Fitting an antibody to the C-terminal part of a ModE repressor domain protein

How can one binder suit a surface that mixes aromatic rings with charges of both signs? That is the problem posed by this largely helical site on the C-terminal part of a ModE repressor domain protein from Campylobacterales. Covering a ring is often favorable, whereas taking a charged group out of water carries a cost that new interactions must repay.

The target sequence: MVVKVKTWIEDDSEHLIFGGGKTQVLELIDETGSISEASKKVGMNYKKAWTHIKILQEYIEDDLVVVNKGRESGGTTLTPKAKELILKYKQLEAEVKAYSTKRFQEIFIADGNVIHCTKDKQDV

The starting antibody Fv: VH: QVQLVQSGAEVKKPGASVKVSCKAFGYTSTDYRIHWVRQAPGQGLEWVGWIRMNSGKTNYAQKFQGRVTMTRDTSISTAYMELSRLRSDDTAVYYCARQDAENRYLLIWGQGTMVTVSS VL: DIQMTQSPSSVSASVGDRVTIACRASESIDFHVNWYQQRPGKAPQLLIYAADDLQSGVPSRFSGSGSGTDFTLTINSLQPEDFATYYCQQIFRDPYTFGGGTKLEIK

In silico complex, binder last:
């Protein structure tokens, strides 16, 4: 058995600011150079993806993407701020997952075995 | 119910300053922008600038840079626009409009404040 | 700055007519255009956002279209309350400029 955790960040009015989906879109923009290609790969509507990027930029009061005029690239690159946000979100996500995995083992598996479906818990 | 209520009409002489207020009612969040948009008599809409209520950050149209100052007081949910060194062509209705943090449009508008500049 | 050019500056029409108002941006702004209606003596009211998304409570006879530089507001089957001035606004980047307006008058 494995525990799964999903994280996202909201403002005080419960509006979604940043989460796994937006992080994935930004990473795919970095890889493809295109908001359009990134949104397709995530399965998100292009207009919705672009609108969310604009909203996030307004929220943080900084740019996350630069649209370049050249015809040979995809036309879009990440800013240093966007790369920083991705790294920080991934760090948060990894730390929460590691802690949750540890606590699942302690609370559900070790001593007092609440769940009886795993075959390898009894050999300790 | 959300609404924006602006201060009353002003009559000013050339060279003076005017300060218009915009008070927001019916909400709990301070994370929104107030845009200021003016309209001279018989003319179109002209964007002046915005202020973010949370941070106090502003952005002004180049035409007004150096003459406009936007401020806010979050404790009374009020934004202000001050325009200095007034000229006769500053005669207009000045609107405030709210952009919520999750949106990219101006949905809630104040009733407008007429500012008349005459000698 | 991004210039928004509206045409025509005025149009005369009858109830029941179909009216089309154009807005052209001086550079590509993708879909980042809003449309507003303003009745005499009143503040503007949002009709369309993101080029073609209808604001809640706006009648379905209003529609928006376009992307890039060329945008259109269409009113199907004109009603008496639709006689007003219409403005486009780009929200691609600061300053968030408006078009010059189109006054819709009763014929």
């Amino acid at each position: 058995m494995v525990v799964k955790v999903k994280t996202w960040i909201e403002d005080d009015s419960e509006h979604l600011i940043f989460g796994g989906g937006k992080t994935q879109v930004l990473e795919l923009i970095d890889e493809t150079g295109s908001i359009s290609e990134a949104s397709k790969k995530v399965g998100m509507n292009y207009k919705k993806a672009w609108t969310h990027i604009k909203i996030l930029q307004e929220y943080i009061e900084d740019d996350l993407v630069v649209v370049n005029k050249g015809r040979e690239s995809g036309g879009t690159t990440l800013t240093p701020k966007a790369k920083e946000l991705i790294l920080k979100y991934k760090q948060l996500e990894a730390e929460v997952k590691a802690y949750s995995t540890k606590r699942f083992q302690e609370i559900f598996i070790a001593d007092g075995n609440v769940i009886h479906c795993t075959k390898d818990k009894q050999d300790v | 119910q959300v609404q924006l209520v602006q201060s009353g009409a002003e009559v000013k002489k050339p060279g003076a300053s005017v300060k218009v207020s915009c008070k927001a009612f019916g909400y709990t969040s301070t994370d929104y922008r107030i845009h200021w948009v003016r309209q001279a008599p018989g003319q179109g809409l002209e964007w002046v600038g915005w202020i973010r209520m949370n941070s106090g950050k502003t952005n002004y149209a180049q035409k007004f840079q150096g003459r406009v100052t936007m401020t806010r007081d979050t404790s009374i949910s009020t934004a202000y626009m001050e325009l200095s060194r007034l000229r006769s062509d500053d005669t207009a209705v000045y609107y405030c409009a709210r952009q919520d943090a999750e949106n990219r449009y101006l949905l809630i508008w104040g009733q407008g404040t007429m500012v008349t500049v005459s000698s | 700055d991004i210039q928004m050019t509206q045409s025509p500056s005025s149009v005369s029409a009858s109830v029941g007519d179909r009216v089309t108002i154009a807005c052209r941006a001086s550079e590509s702004i993708d879909f980042h255009v809003n449309w507003y209606q303003q009745r005499p003596g009143k503040a503007p009211q949002l009709l369309i956002y993101a080029a073609d998304d209808l604001q809640s409570g706006v009648p379905s006879r209003f529609s928006g279209s376009g992307s890039g530089t060329d945008f259109t507001l269409t009113i199907n089957s004109l009603q008496p309350e639709d006689f007003a001035t219409y403005y486009c606004q780009q929200i691609f980047r600061d300053p968030y400029t408006f078009g010059g307006g189109t006054k819709l008058e009763i014929k």

Every structure here is computed, and every verdict on binding is drawn from those models rather than from experiment. Binder residues are marked VH or VL and numbered sequentially along each chain. Each mutant is made from, and compared with, the best design so far, called the working design.

Problem. VH Asp31, in CDR-H1, sits near another negative charge, target Asp11. What follows from VH Asp31Trp?

Solution. The edit is predicted to improve binding and enters the working design. The tryptophan rests against target Asp11, Ile17 and Tyr59, while VH Ser29 gains a hydrogen bond to target Asp12. Relief of repulsion and added nonpolar contact probably both contribute.

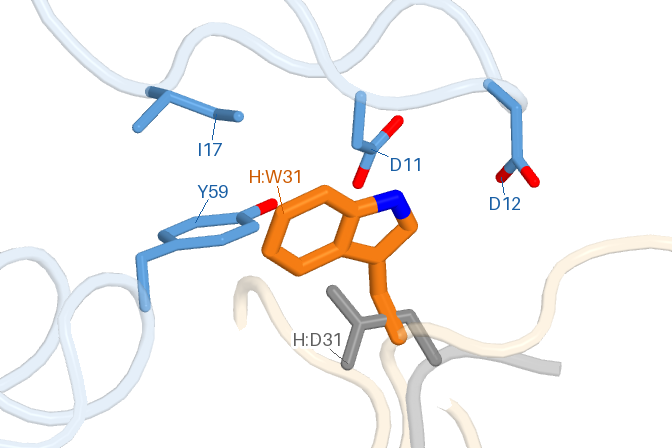
VH Asp31Trp, with the old side chain in gray, the new one in orange, and target Asp11, Asp12, Ile17 and Tyr59 in blue. The close-ups each come from a single predicted structure, whose polar contacts are dashed; the text follows the consensus of the predictions, so the two can differ.

Problem. VH Trp31 now covers that patch, and VL Asp30, in CDR-L1, hydrogen-bonds to target Tyr46 and Trp50. How do VH Trp31Arg and VL Asp30Glu fare together?

Solution. This mutant ranks lower and is set aside. The arginine forms a salt bridge with target Glu61 and contacts target Tyr59, but leaves the rest of the patch. The glutamate keeps both hydrogen bonds. Losing the broad ring may be the cost, though either edit could be responsible.

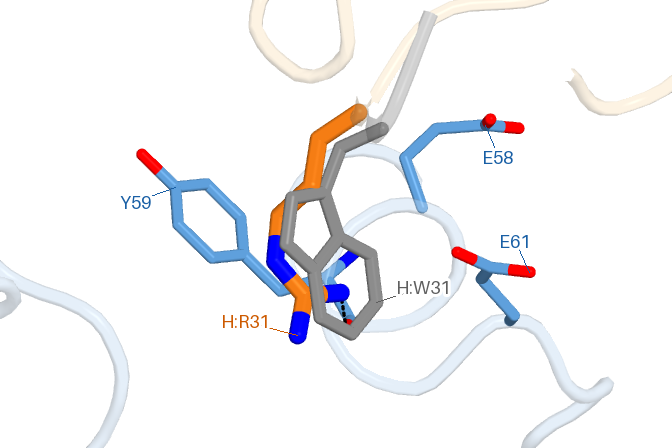
VH Trp31Arg near target Glu58, Tyr59 and Glu61, with the old binder laid onto the new pose.

Problem. VH Glu102, in CDR-H3, touches and hydrogen-bonds to target His15. VL Ala50, in CDR-L2, meets target Lys47 and makes a backbone hydrogen bond to it. What about VH Glu102Asn with VL Ala50Leu?

Solution. The pair scores above the working design, and both edits are kept. The asparagine still touches target His15, without the hydrogen bond, and the leucine repeats the alanine's contacts. VH Arg52 gains a salt bridge to target Glu58, and VH Asn54 a hydrogen bond to target Glu61. Shedding a charge may help, but this mutant alone cannot divide the credit.

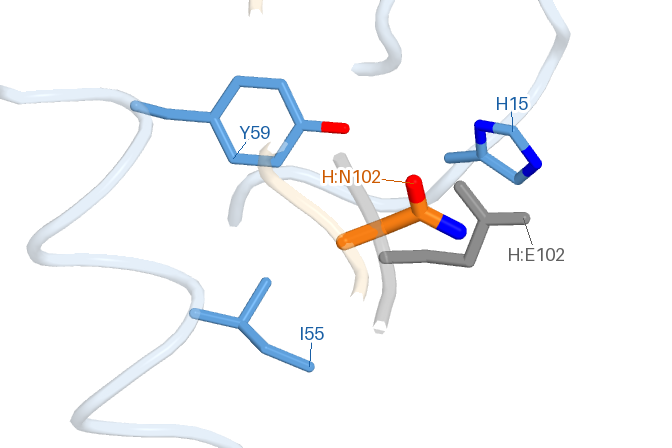
VH Glu102Asn beside target His15, Ile55 and Tyr59.

Problem. In this new background, VH Trp31 leans only on target Tyr59, while VL Asp30 still bonds to target Tyr46 and Trp50. What do VH Trp31Arg and VL Asp30Glu do here?

Solution. Again they are expected to hurt, and neither is kept. The arginine reaches target Glu61 as before and the glutamate holds its hydrogen bonds, but VH Arg52 and VH Arg104 each lose an interaction with target Glu58. The new salt bridge may come at the expense of the surrounding fit.

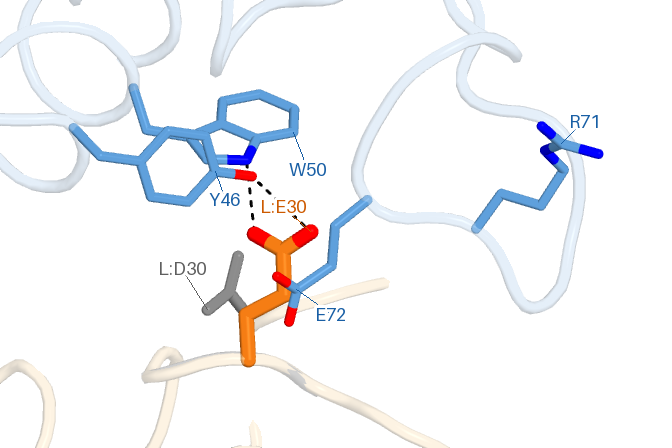
VL Asp30Glu among target Tyr46, Trp50, Arg71 and Glu72.

Problem. VH Asn102 lies against target His15. What happens with VH Asn102Glu, leaving VL Leu50 in place?

Solution. The reversal is predicted to impair binding, so asparagine stays, now with evidence of its own contribution. Glutamate still touches target His15 but brings its charge near target Asp11, which suggests repulsion.

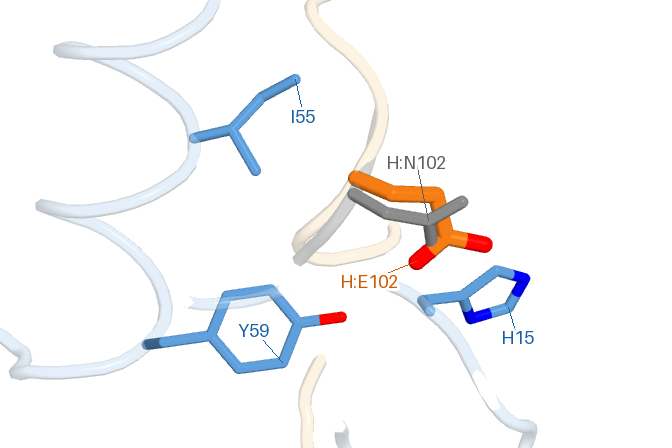
VH Asn102Glu with target His15, Ile55 and Tyr59.

Problem. Aspartate has nearly the shape of the asparagine that touches target His15. How does VH Asn102Asp compare?

Solution. It scores below the working design and is dropped, despite adding a hydrogen bond to target His15. Both acids trail the neutral amide, so negative charge is a likelier cause than length.

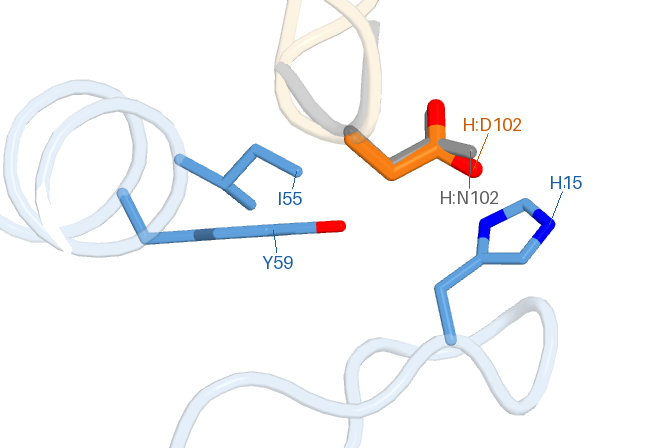
VH Asn102Asp next to target His15, Ile55 and Tyr59.

Problem. VH Asn54, in CDR-H2, hydrogen-bonds to target Glu61. What comes of introducing a positive charge with VH Asn54Lys?

Solution. The ranking is about the same, and asparagine remains. The lysine only grazes target Glu61. Opposite charges need not pair, and the lost hydrogen bond appears dispensable.

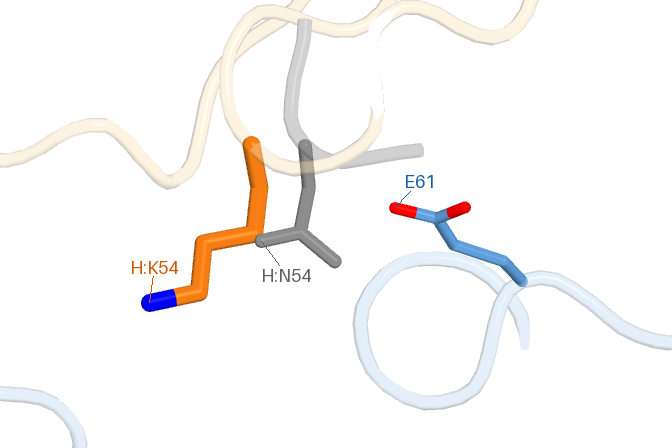
VH Asn54Lys and target Glu61.

Problem. VL Asp53, in CDR-L2, forms a salt bridge with target Lys47. Where does VL Asp53Ile rank?

Solution. It comes out roughly level and is not adopted. Isoleucine scarcely reaches target Lys47, and VL Leu50 loses its packing there. Neighboring VL Asp52 also pairs with that lysine, which may make a second acid redundant.

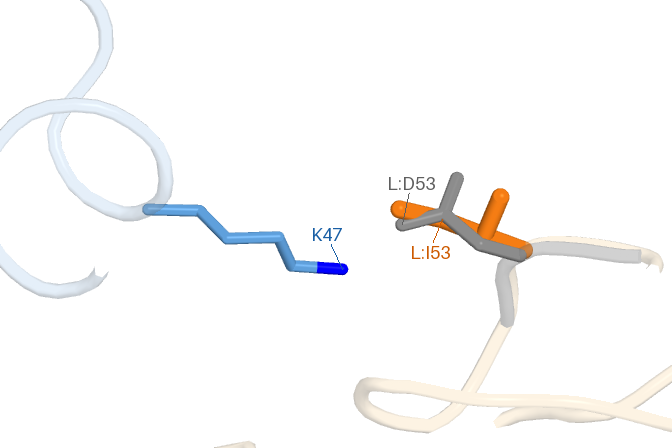
VL Asp53Ile beside target Lys47.

Problem. VL Glu27, in CDR-L1, just brushes target Lys69. What is the effect of VL Glu27Gln?

Solution. Predicted binding hardly changes, and glutamate stays. The glutamine has no lasting contact with the target, so little seems to be at stake here in this background.

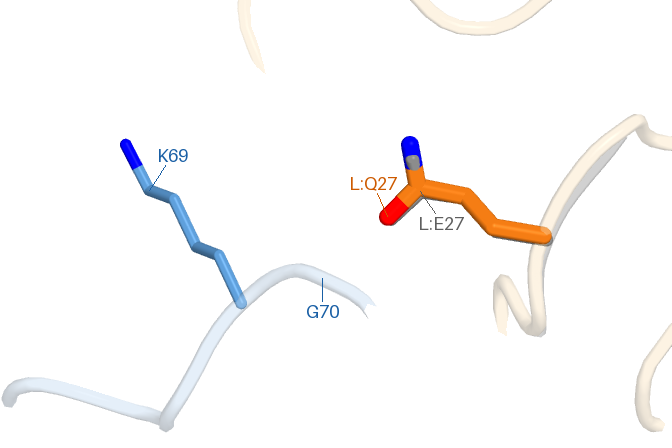
VL Glu27Gln near target Lys69 and Gly70.

Problem. VL Tyr49, a framework residue, makes glancing contact with target Lys47. What does removing its hydroxyl with VL Tyr49Phe do?

Solution. The two rank about equally, so the working design stands. Phenylalanine is just as peripheral, suggesting that the hydroxyl adds little to the interface.

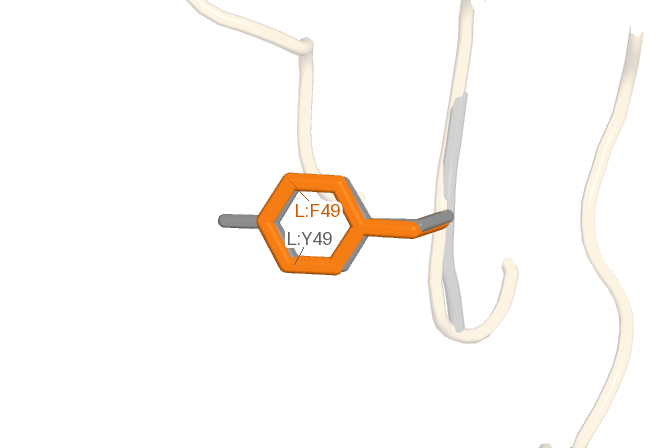
VL Tyr49Phe, with no target residue close enough to be drawn.

Problem. VH Arg33, in CDR-H1, makes a salt bridge with target Glu58, and VH Ala101, in CDR-H3, sits against target Tyr59. How does a mutant with VH Arg33His and VH Ala101Lys fare?

Solution. It ranks far lower and is discarded. Histidine touches target Glu58 without the salt bridge. Lysine pairs with target Asp11 and contacts target His15 and Tyr59, while VH Arg52 shifts its salt bridge from target Glu58 to Glu61. Depriving target Glu58 of these charge partners plausibly outweighs the gains, although the two edits cannot be judged separately.

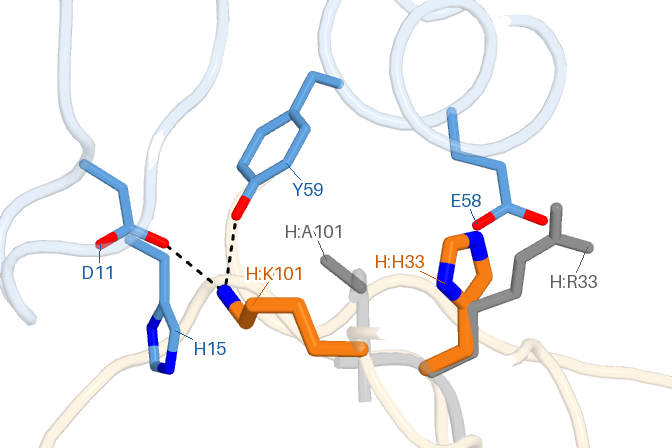
VH Arg33His and VH Ala101Lys with target Asp11, His15, Glu58 and Tyr59, the old binder laid onto the new pose.

Problem. VH Tyr27, in CDR-H1, hydrogen-bonds to target Ser13. What follows from VH Tyr27Arg?

Solution. The edit is expected to make little difference, and tyrosine is retained. Arginine finds no steady partner on the target. Water may readily replace a hydrogen bond to this loop.

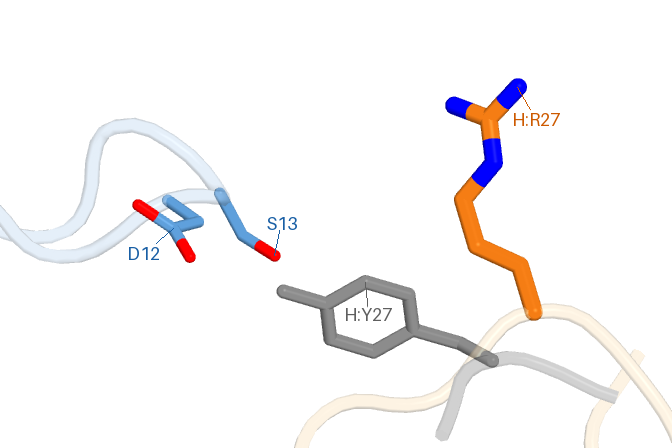
VH Tyr27Arg near target Asp12 and Ser13.

Problem. VH Arg52, in CDR-H2, engages both the charge and the backbone of target Glu58 and lies against target Glu61. What about VH Arg52Asn?

Solution. This edit is predicted to impair binding severely, so arginine stays. Asparagine hydrogen-bonds to target Glu61, as VH Asn54 ceases to, but makes neither link to target Glu58. Arginine's reach and charge probably both matter.

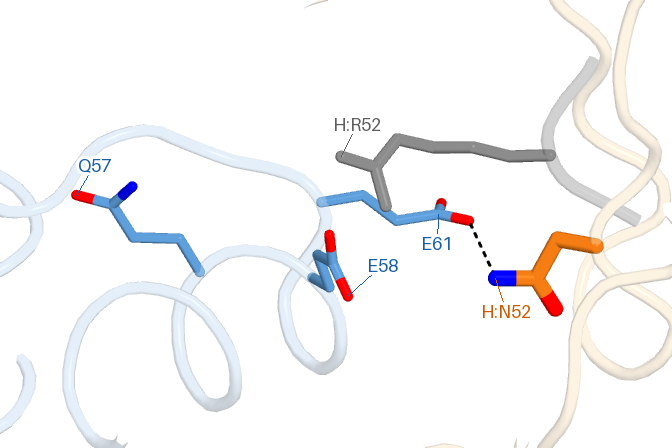
VH Arg52Asn with target Gln57, Glu58 and Glu61.

Problem. VL Phe31, in CDR-L1, contacts target Tyr46, Lys47 and Trp50. What happens when VL Phe31Asp puts an acid near that lysine?

Solution. The mutant scores far below the working design and is rejected. The model cannot place it reliably, so its contacts are unknown. A small, charged side chain is presumably a poor substitute for a ring between aromatic neighbors.

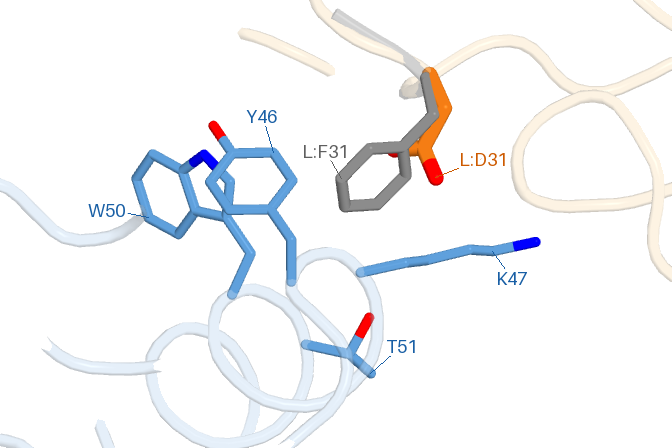
VL Phe31Asp laid onto the earlier design's pose, with target Tyr46, Lys47, Trp50 and Thr51.

Problem. VH Arg104, in CDR-H3, forms a salt bridge with target Glu58 while touching the like-charged target Lys54. How does VH Arg104Pro compare?

Solution. It ranks higher and becomes the working design. Proline fits against target Lys54 and Ile55, VH Ala101 now touches target Glu58, and VH Asn102 hydrogen-bonds to target His15. Compact packing without repulsion seems worth more than the salt bridge, perhaps because VH Arg33 and VH Arg52 already serve target Glu58.

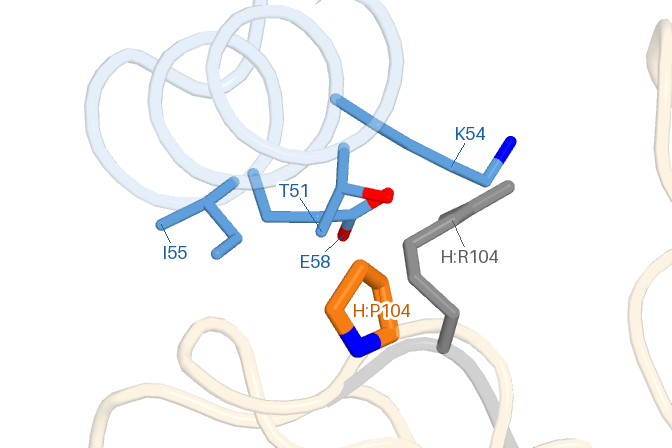
VH Arg104Pro among target Thr51, Lys54, Ile55 and Glu58.

Problem. VH Pro104 rests on target Lys54 and Ile55. What does VH Pro104Glu, with a charge opposite to the lysine's, bring?

Solution. It is expected to hurt, and proline remains. Glutamate touches target Lys54 without forming a salt bridge and loses target Ile55, while VH Ala101 and VH Asn102 also lose contacts. Proline outranks both charged residues, possibly because it suits the nonpolar surface and steadies the loop.

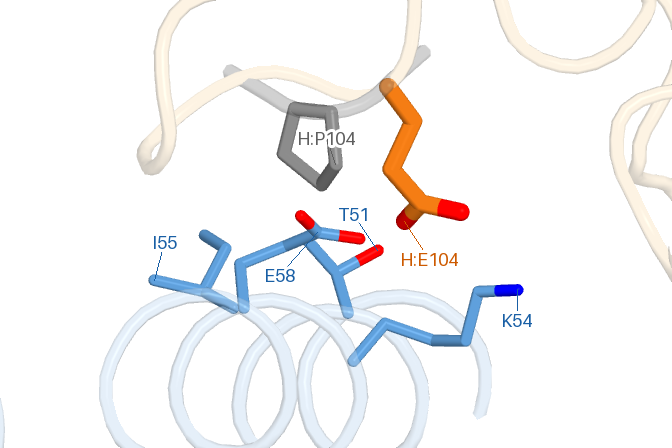
VH Pro104Glu with target Thr51, Lys54, Ile55 and Glu58.

The best design overall carries VH Asp31Trp, VH Glu102Asn, VH Arg104Pro and VL Ala50Leu. It ranks far higher than the start, though its interface is predicted with only moderate confidence.

Its sequence: VH: QVQLVQSGAEVKKPGASVKVSCKAFGYTSTWYRIHWVRQAPGQGLEWVGWIRMNSGKTNYAQKFQGRVTMTRDTSISTAYMELSRLRSDDTAVYYCARQDANNPYLLIWGQGTMVTVSS VL: DIQMTQSPSSVSASVGDRVTIACRASESIDFHVNWYQQRPGKAPQLLIYLADDLQSGVPSRFSGSGSGTDFTLTINSLQPEDFATYYCQQIFRDPYTFGGGTKLEIK

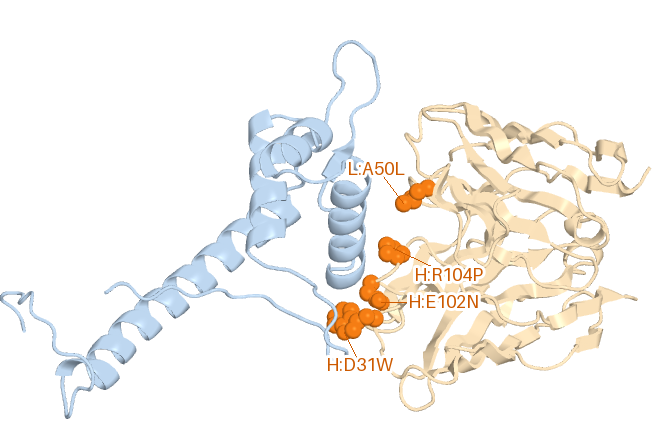
The whole final complex, with the target in pale blue, the binder in pale orange, and side chains that differ from the start as orange spheres.

What, then, does this target want? The predictions favor an aromatic ring at VL position 31, against target Tyr46, Lys47 and Trp50, and a long, positive side chain at VH position 52, reaching target Glu58. VH Arg33 probably shares that second job, though it is changed only alongside another edit. Around these anchors, they favor tryptophan at VH position 31 against target Tyr59, a neutral amide at VH position 102 beside target His15, and proline at VH position 104 against target Lys54 and Ile55. The separate value of VL Leu50 is unknown, while VH positions 27 and 54 and VL positions 27, 49 and 53 each tolerate the one substitution tried.

The predictions argue against acids at VH positions 31, 102 and 104 and at VL position 31, and against trading the anchors for extra polar contacts elsewhere. On this mixed surface, they favor judging each charge by all its neighbors and by the packing it would replace.